Minibinder variants against Pseudomonas molybdopterin molybdenumtransferase

The starting design was a 63-residue minibinder that laid its four strands against helix and loop residues of Pseudomonas molybdopterin molybdenumtransferase. All structures and binding effects described here were predicted by a model, and none was measured in an experiment.

Target sequence, possibly one domain of the protein: MDDLIQHRVVCTEMIALSQALGRVTAEEVFSPVDVPGRDISVLDGYALRAVDVPELGGYLLLVGPDSRDMPLQARQAARVLTGSPLPAGADSVVALQRCRVYGPRIWCPPLRMGEHISKRAHLLQRGQPVVSADKRLVAWDIDLLAAAGFPRIKVYRSSTA

Starting binder: QSLFFIAFIIMIDDDDDDDDVIIIITGDYDEDDDDGTFKLIAKRTYERNKKTGETRLIKEERL

Co-folded model of the target and the binder:
Amino acid sequence: MDDLIQHRVVCTEMIALSQALGRVTAEEVFSPVDVPGRDISVLDGYALRAVDVPELGGYLLLVGPDSRDMPLQARQAARVLTGSPLPAGADSVVALQRCRVYGPRIWCPPLRMGEHISKRAHLLQRGQPVVSADKRLVAWDIDLLAAAGFPRIKVYRSSTA
Amino acid sequence: QSLFFIAFIIMIDDDDDDDDVIIIITGDYDEDDDDGTFKLIAKRTYERNKKTGETRLIKEERL
């Protein structure tokens, strides 16, 4: 058996992810961050604390855009869009069509804690492998690398190019 | 131009299925439209086996 790996010159290059499909990784890459970095909403609706909603549903104060930088207070709800991070303190989202807005208040139906969110680190945990070495990159790998914040990836140089 | 900086990740976990559905929306920071505006490029929907972590692309949309 030949010792080809030990005796060959292995040329590598850093390439942008937009050019990476089908290329072969020259190193293993680990996520430097949790992905997502925060809980995010999976639909358009209202973010809130599940504990604030009574067993039969109830009214919460609908906070405006100016309050979005502040932690969500008791019995408050905030509008969120699909893919948006939840305000601090929120743990659940109620779908837009299940709520009724009355001026500064919103009626929310009964819900379970954690409904309609994607939890922090559900896709990748900090320190988790994203791609192994010697892997031919497919769309999933490139999406994971992008989600982990890598603009480039180290690959073996193409023989043609 | 700096492409593939930001991904939106939407995960749908059905307790009754062995798989979850992962939707990844990619884009870039495109100054041609508006200053500071994120421009969506593609939306890919994957099915991921909860036990093995194996994924399969089930739909791709260019935006």
């Amino acid at each position: 058996m030949d010792d080809l790996i030990q005796h060959r010159v292995v040329c590598t290059e850093m390439i942008a992810l937009s050019q990476a499909l089908g290329r072969v990784t020259a190193e293993e890459v680990f996520s430097p961050v949790d992905v997502p970095g925060r809980d995010i909403s999976v639909l358009d609706g209202y973010a809130l604390r599940a504990v604030d909603v009574p067993e039969l549903g109830g009214y919460l104060l609908l906070v405006g855009p100016d309050s979005r930088d502040m932690p969500l207070q008791a019995r408050q709800a905030a509008r969120v869009l699909t893919g948006s991070p939840l305000p601090a303190g929120a743990d659940s989202v109620v779908a837009l069509q299940r709520c009724r807005v009355y001026g500064p208040r919103i009626w929310c139906p009964p819900l379970r804690m954690g409904e309609h969110i994607s939890k922090r680190a559900h896709l990748l945990q900090r320190g988790q492998p994203v791609v192994s070495a010697d892997k031919r990159l497919v769309a999933w790998d490139i999406d994971l690398l992008a989600a982990a914040g890598f603009p480039r990836i180290k690959v073996y140089r193409s023989s043609t190019a | 131009q700096s492409l593939f900086f930001i991904a939106f990740i939407i995960m749908i976990d059905d307790d009754d299925d062995d798989d979850d559905v992962i939707i990844i929306i990619t884009g870039d920071y495109d100054e041609d439209d508006d200053d500071g505006t994120f421009k969506l490029i593609a939306k890919r929907t994957y099915e991921r086996n909860k036990k093995t972590g194996e994924t399969r692309l089930i739909k791709e949309e260019r935006l």

Along the binder's first strand, Phe4 rested on target Leu17 and Ser18, Ala7 on target Ala147, Ile9 on target Leu123, Ile10 on target Val42 and Thr82, and Met11 on target His122 and Leu123. Binder Ile22, Ile24, Tyr46 and Thr55 gathered around the target's helical Trp140. Nearby, target Asp143 formed a salt bridge with binder Arg44 and a hydrogen bond with binder Tyr46. All mutations below were in the binder.

1. Met11Val with Thr55Pro was predicted to stabilize the complex relative to the start. The shorter Val11 left target His122 and Leu123 and only grazed Val42, while Pro55, in the fourth strand, stayed against target Trp140. Binder Asp20 gained a hydrogen bond to target His122, and binder Arg48 settled on Trp140. Neither mutation could be credited alone, and both were carried forward.

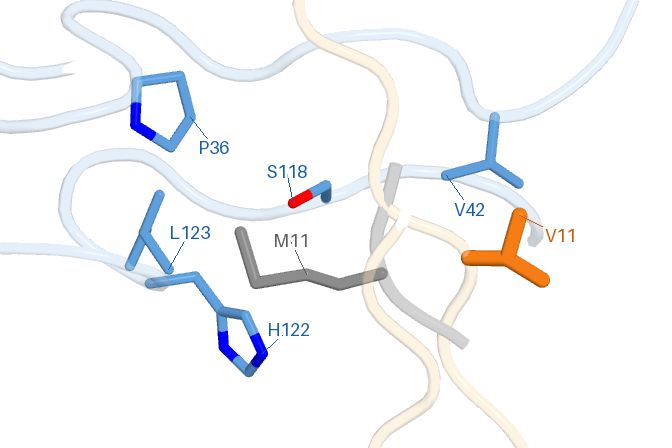
Met11Val, with the old side chain gray, the new one orange, and target residues including Val42, His122 and Leu123 blue. Each close-up shows one of several predicted models, with close polar atoms joined by dashes; the text counts only contacts that most of the models share.

2. Phe4Trp with Ile6Leu left predicted stability about level with the best design so far. Phe4 had by then only brushed target Pro151, and the larger tryptophan found no lasting partner. Position 6 had none before or after. Binder Ile9 picked up target Val35, but the mutations were not kept.

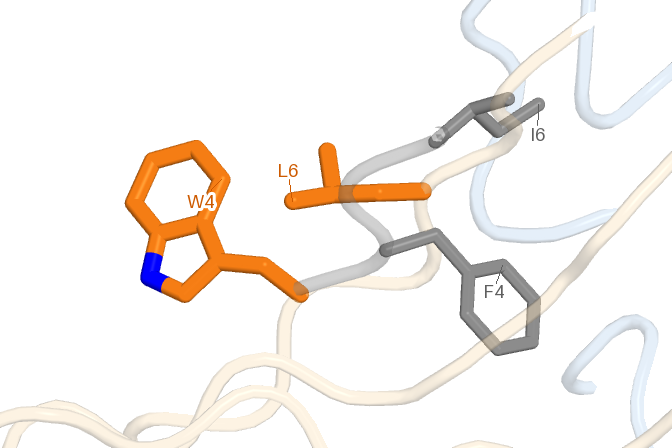
Phe4Trp and Ile6Leu, with the old binder laid onto the new pose and no target residue near enough to draw.

3. Phe8Trp, Ile9Val and Tyr46Thr were predicted to destabilize the complex greatly. No reliable binding pose emerged. Positions 8 and 9 had made little contact, whereas third-strand Tyr46 had packed against and hydrogen-bonded to target Trp140 and Asp143. Threonine was probably too short to do this, although its effect was not isolated.

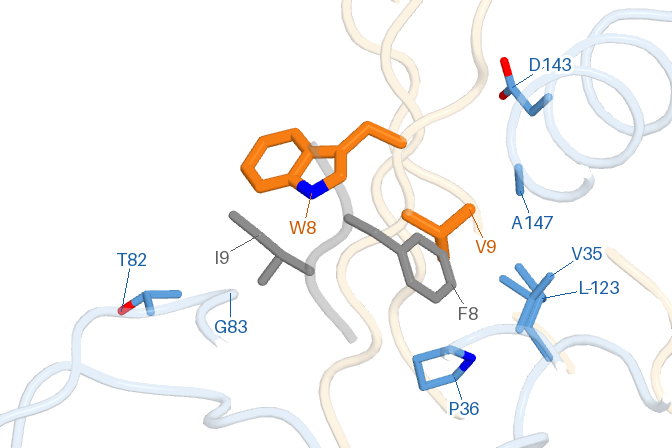
Ile9Val and Phe8Trp laid onto the earlier pose, with target residues including Val35, Gly83 and Leu123.

4. Ile10Met, Asp13Ser and Ile58Leu were predicted to stabilize the complex. Met10 packed against target Val42, which isoleucine had only skimmed, perhaps because a flexible, unbranched chain reached farther. Loop residue Ser13 brushed target His122, and position 58 stayed off the interface. Binder Val11 gained a backbone hydrogen bond to target Ser118 and packing on Leu123, and binder Arg48 bonded to the Leu123 backbone, though Asp20 lost its bond to His122. All three mutations were kept.

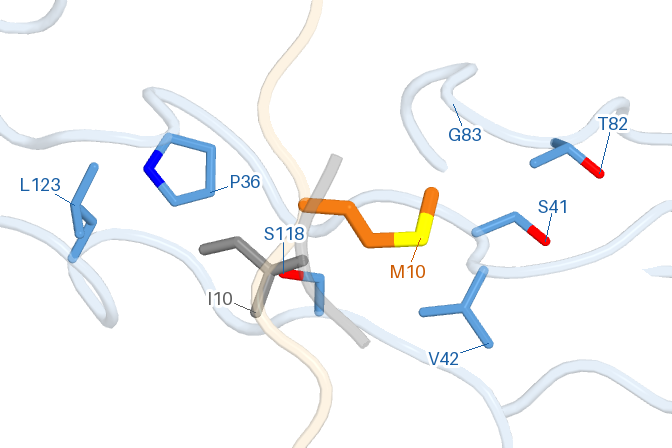
Ile10Met, with target residues including Ser41, Val42 and Thr82.

5. For Val11Ile, Thr26His and Arg48Gln, the prediction was a large destabilization. Gln48, in the third strand, still lay on target Trp140 but lacked arginine's hydrogen bonds to the backbone of target His122 and Leu123. Ile11 lost the bond to target Ser118, and binder Phe4 left target Ala146. A new hydrogen bond from second-strand His26 to target Asp143 apparently could not compensate.

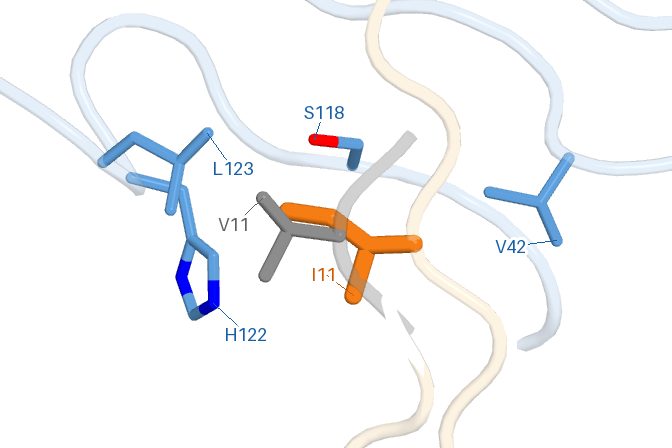
Val11Ile beside target Val42, Ser118, His122 and Leu123.

6. Ile6Arg with Arg48Leu was predicted to destabilize the complex. Ile6 had covered target Ala146 and Ala147, a nonpolar patch that arginine scarcely reached. Leu48 retained target Trp140, but its hydrocarbon side chain could not hydrogen-bond to the target backbone. The pose shifted, and binder Phe5 replaced Phe4 on target Leu17 and Ala146.

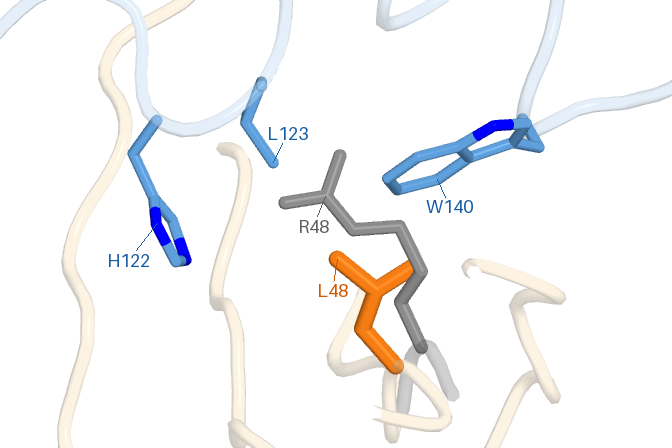
Arg48Leu beside target His122, Leu123 and Trp140.

7. Together, Phe4Gln, Arg44Gln and Arg48Ser were predicted to destabilize the complex severely. The binder could not be placed with confidence. The mutations removed the ring lying on target Leu17, Ile142 and Ala146, the charge paired with target Asp143, and the long side chain reaching the target's His122 loop. Any of these losses could have contributed.

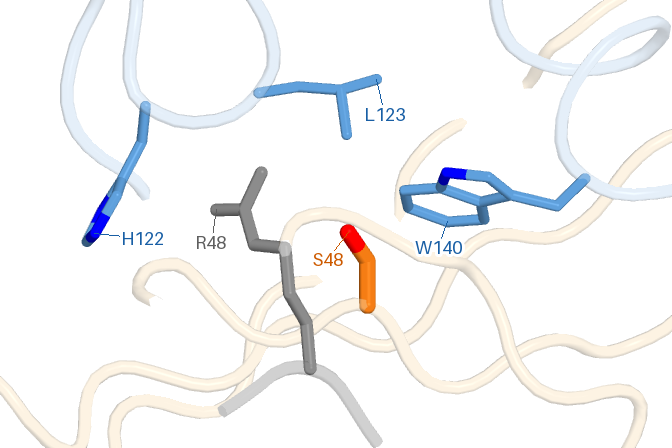
Arg48Ser laid onto the earlier pose, near target His122, Leu123 and Trp140.

8. Phe4Ile, Met10Ile and Ser13Asp made little difference to predicted stability and were not adopted. Ile4 sat on target Leu17 and Ser18, Ile10 on target Val42, and Asp13 on target His122. Isoleucine thus seemed a workable hydrophobic substitute at both strand positions, which cautioned against crediting methionine alone in variant 4.

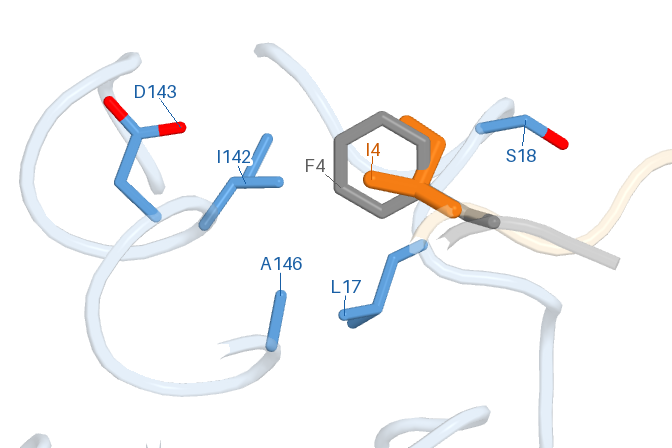
Phe4Ile, with target residues including Leu17, Ser18, Ile142 and Ala146.

9. Ile6Gln, Asp20Arg and Tyr46Gln were predicted to destabilize the complex sharply, leaving no dependable pose. Second-strand Asp20 had hardly touched target His122, but Ile6 had covered target Ala146 and Ala147, and Tyr46 had engaged target Trp140 and Asp143. As in variant 3, losing the tyrosine was a plausible but unproven cause.

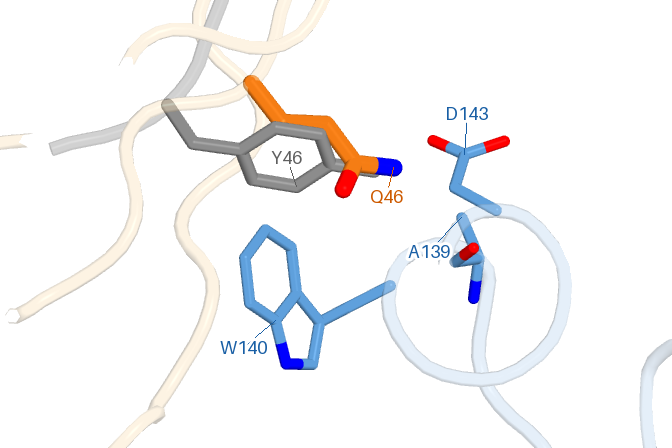
Tyr46Gln laid onto the earlier pose, near target Ala139, Trp140 and Asp143.

10. Ile6Arg with Ile9Val was predicted neither to stabilize nor to destabilize the complex appreciably. Arg6 came away from the target, and Val9 exchanged target Ala147 for Val35 while holding Leu123. Binder Phe4 lost its packing, but Phe5 moved onto target Leu17 and, with binder Ala7, onto Ala146, possibly offsetting the losses. The pair was not kept.

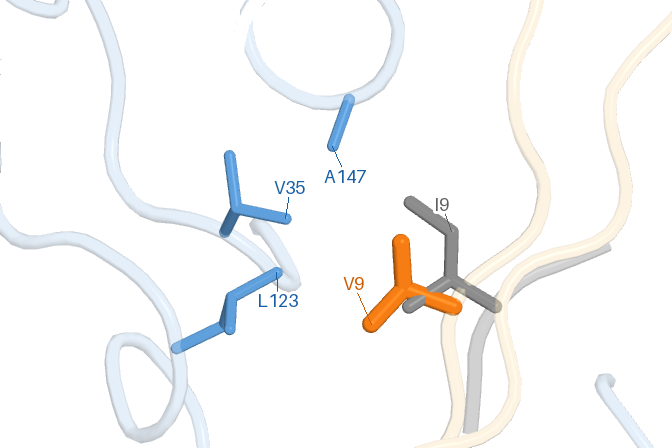
Ile9Val beside target Val35, Leu123 and Ala147.

11. Ser2Asn, Phe5Leu and Thr26Ala were predicted to stabilize the complex. In the first strand, Asn2 made a glancing contact with target Ser18, and position 5 had no steady partner before or after. Ala26 gave up threonine's faint contact with target Asp143. These small changes did not explain the gain. All three mutations were carried forward.

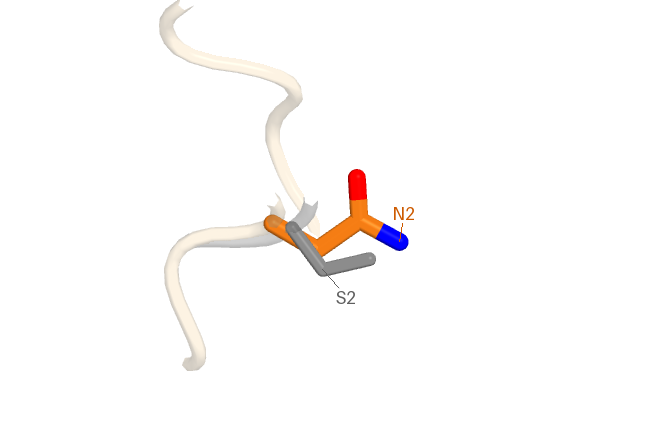
Ser2Asn, with no target residue near enough to draw.

12. Arg44Ser with Asn49Asp was predicted to destabilize the complex greatly, and the binder's placement became uncertain. Of these third-strand residues, only Arg44 had steadily engaged the target, through its salt bridge with Asp143. Losing that pairing was the likelier cause, though the added negative charge at position 49 may also have mattered.

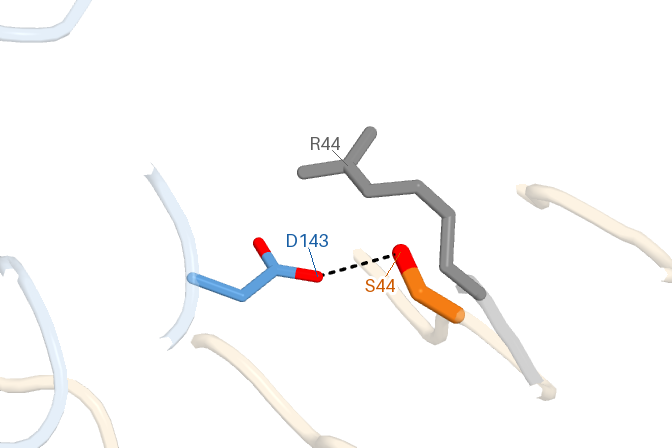
Arg44Ser laid onto the earlier pose, near target Asp143.

13. The combination of Ile6Arg, Ile9Val and Arg48Leu was predicted to destabilize the complex. Positions 6 and 9 both let go of target Ala147, and binder Phe4 moved from its hydrophobic patch to target Pro151. Leu48 again lay on target Trp140 without bonding to the His122 loop, suggesting that packing replaced only part of arginine's role.

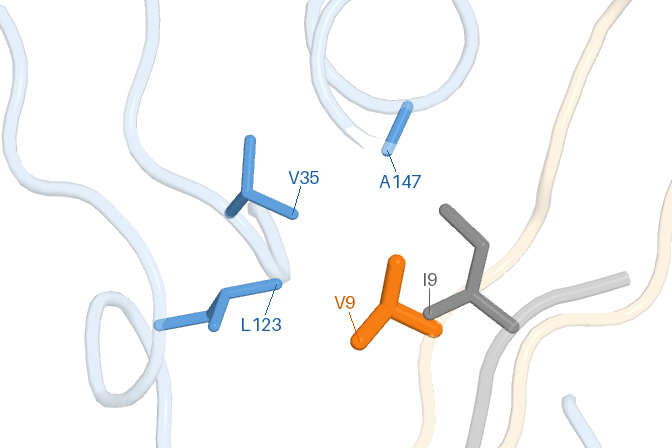
Ile9Val with target Val35, Leu123 and Ala147.

14. With Phe8Lys, Ile9Val and Arg48Leu, a strong destabilization was predicted. Phe8 had lain against target Gly83, whereas lysine merely grazed Thr82. Val9 held only target Leu123, and Arg48's hydrogen bonds were gone. The pose shifted, dislodging binder Phe4 and bringing binder Asp28 near target Asp143, where the like charges probably repelled.

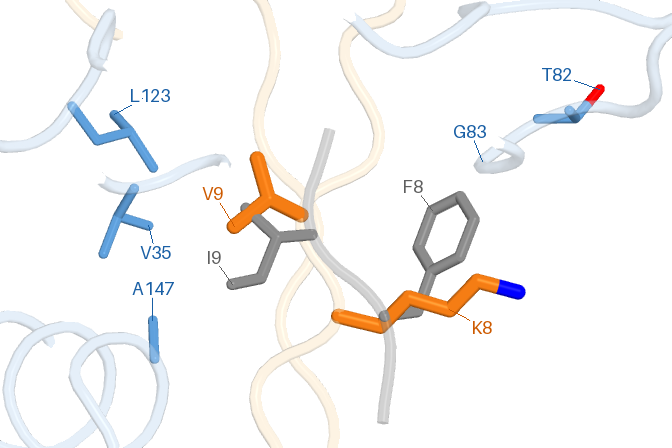
Ile9Val and Phe8Lys, with target residues including Thr82, Gly83 and Leu123.

15. Phe4Val, Asp34Pro and Arg48Leu were predicted to destabilize the complex severely. The small Val4 failed to hold target Leu17, Ile142 and Ala146. Position 48 lost its bonds to the target backbone, and binder Val11 lost its bond to target Ser118, so both ends of the first strand appeared to loosen. Loop position 34 made no steady contact in either form.

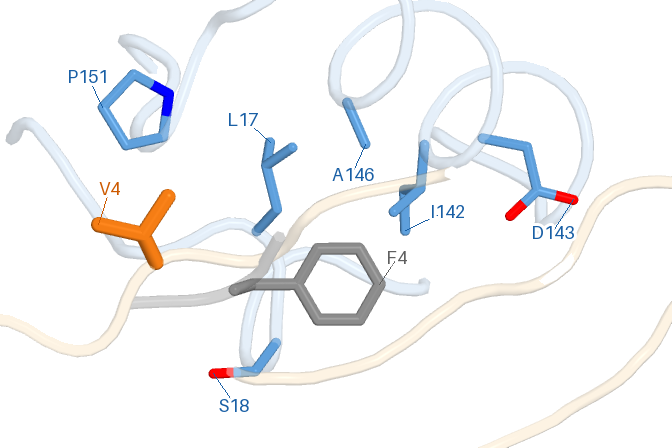
Phe4Val, with target residues including Leu17, Ile142 and Ala146.

16. Phe4Met, Ile9Leu and Arg48Glu brought a large predicted destabilization. Leu9 retained target Leu123, but Met4 and Glu48 had no lasting contacts. Glutamate's carboxylate could not donate hydrogen bonds to backbone carbonyls as arginine could, which may have helped shift the pose. Binder Ile6 also left the target's alanine patch, and Val11 lost its bond to target Ser118.

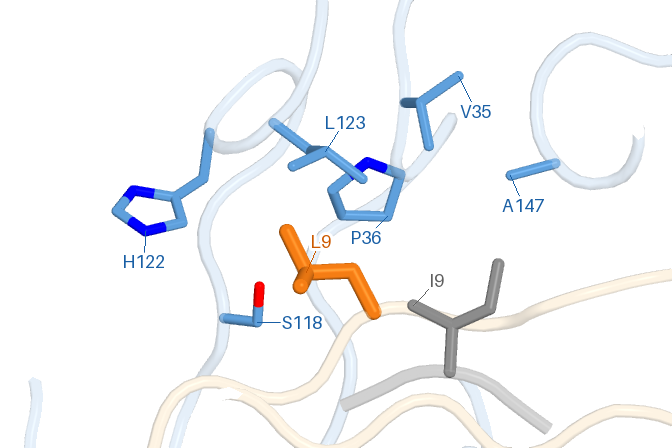
Ile9Leu, with target residues including Val35, Leu123 and Ala147.

17. Ile6Arg with Ile9Val, now made on variant 11, was predicted to destabilize the complex. Arg6 only skimmed target Ala146 and Gly149, Val9 traded target Ala147 for Val35, and binder Leu5 replaced Phe4 on target Leu17 and Ala146. Leucine may have filled in less well than Phe5 had in variant 10. Variant 13 differed only by Arg48Leu and fared similarly, leaving that mutation's own cost uncertain.

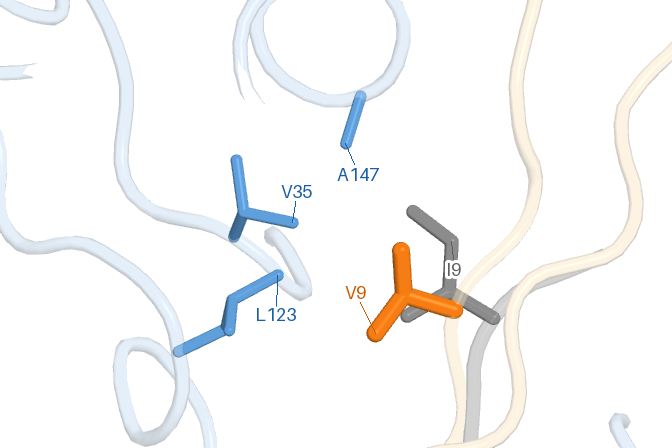
Ile9Val near target Val35, Leu123 and Ala147.

18. Phe4Val with Ile6Arg was predicted to destabilize the complex. Val4 sat on target Pro151, away from the Leu17 patch, and Arg6 barely reached target Ala146. Binder Leu5 and Ala7 covered some of the vacated surface, but Val11's packing and Arg48's hydrogen bond at target Leu123 were lost, suggesting that the disturbance spread along the interface.

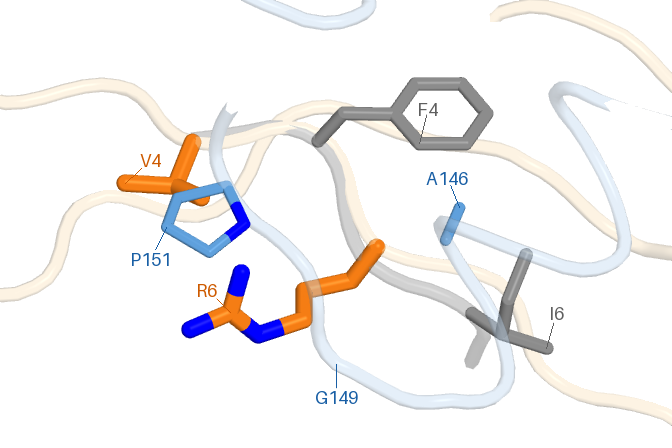
Phe4Val and Ile6Arg near target Ala146, Gly149 and Pro151, with the old binder laid onto the new pose.

The best design overall was variant 11, carrying Ser2Asn, Phe5Leu, Ile10Met, Met11Val, Asp13Ser, Thr26Ala, Thr55Pro and Ile58Leu. Its interface was modelled with confidence, and its complex was predicted to be far more stable than the starting one.

Final binder: QNLFLIAFIMVISDDDDDDDVIIIIAGDYDEDDDDGTFKLIAKRTYERNKKTGEPRLLKEERL

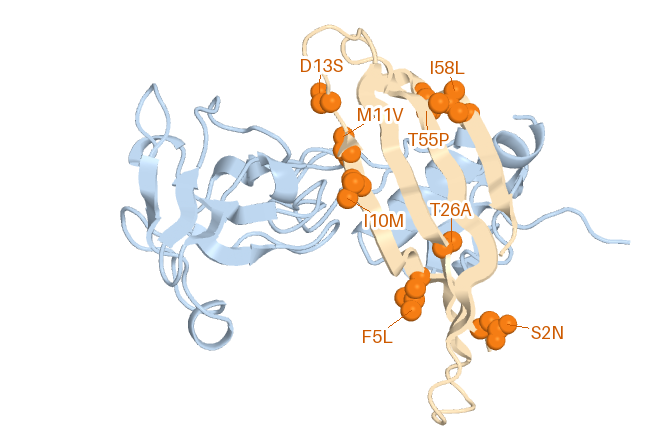
The final complex, with the target pale blue, the binder pale orange, and side chains differing from the start as orange spheres.

The predictions favored a binder that combined a hydrophobic first strand with long, hydrogen-bonding side chains on the third. There, Arg44 paired with target Asp143, Tyr46 offered a ring to target Trp140 and a hydrogen bond to Asp143, and Arg48 lay on Trp140 while bonding to the backbone of target His122 and Leu123. Every variant that replaced one of these three was predicted to destabilize the complex, although none was changed alone. Nonpolar binder Ile22 and Pro55 completed the packing around Trp140.

On the first strand, the predictions favored phenylalanine or perhaps isoleucine at position 4 for target Leu17, isoleucines at 6 and 9 for target Ala146, Ala147 and Leu123, and phenylalanine at 8 for target Gly83. Methionine or isoleucine at 10 suited target Val42, and valine at 11 accommodated a backbone hydrogen bond to target Ser118. They generally disfavored variants that put polar or charged residues at positions 4, 6 or 8, shrank position 4 to valine, brought an acidic group near target Asp143, or stripped the hydrogen-bonding reach from positions 44, 46 and 48.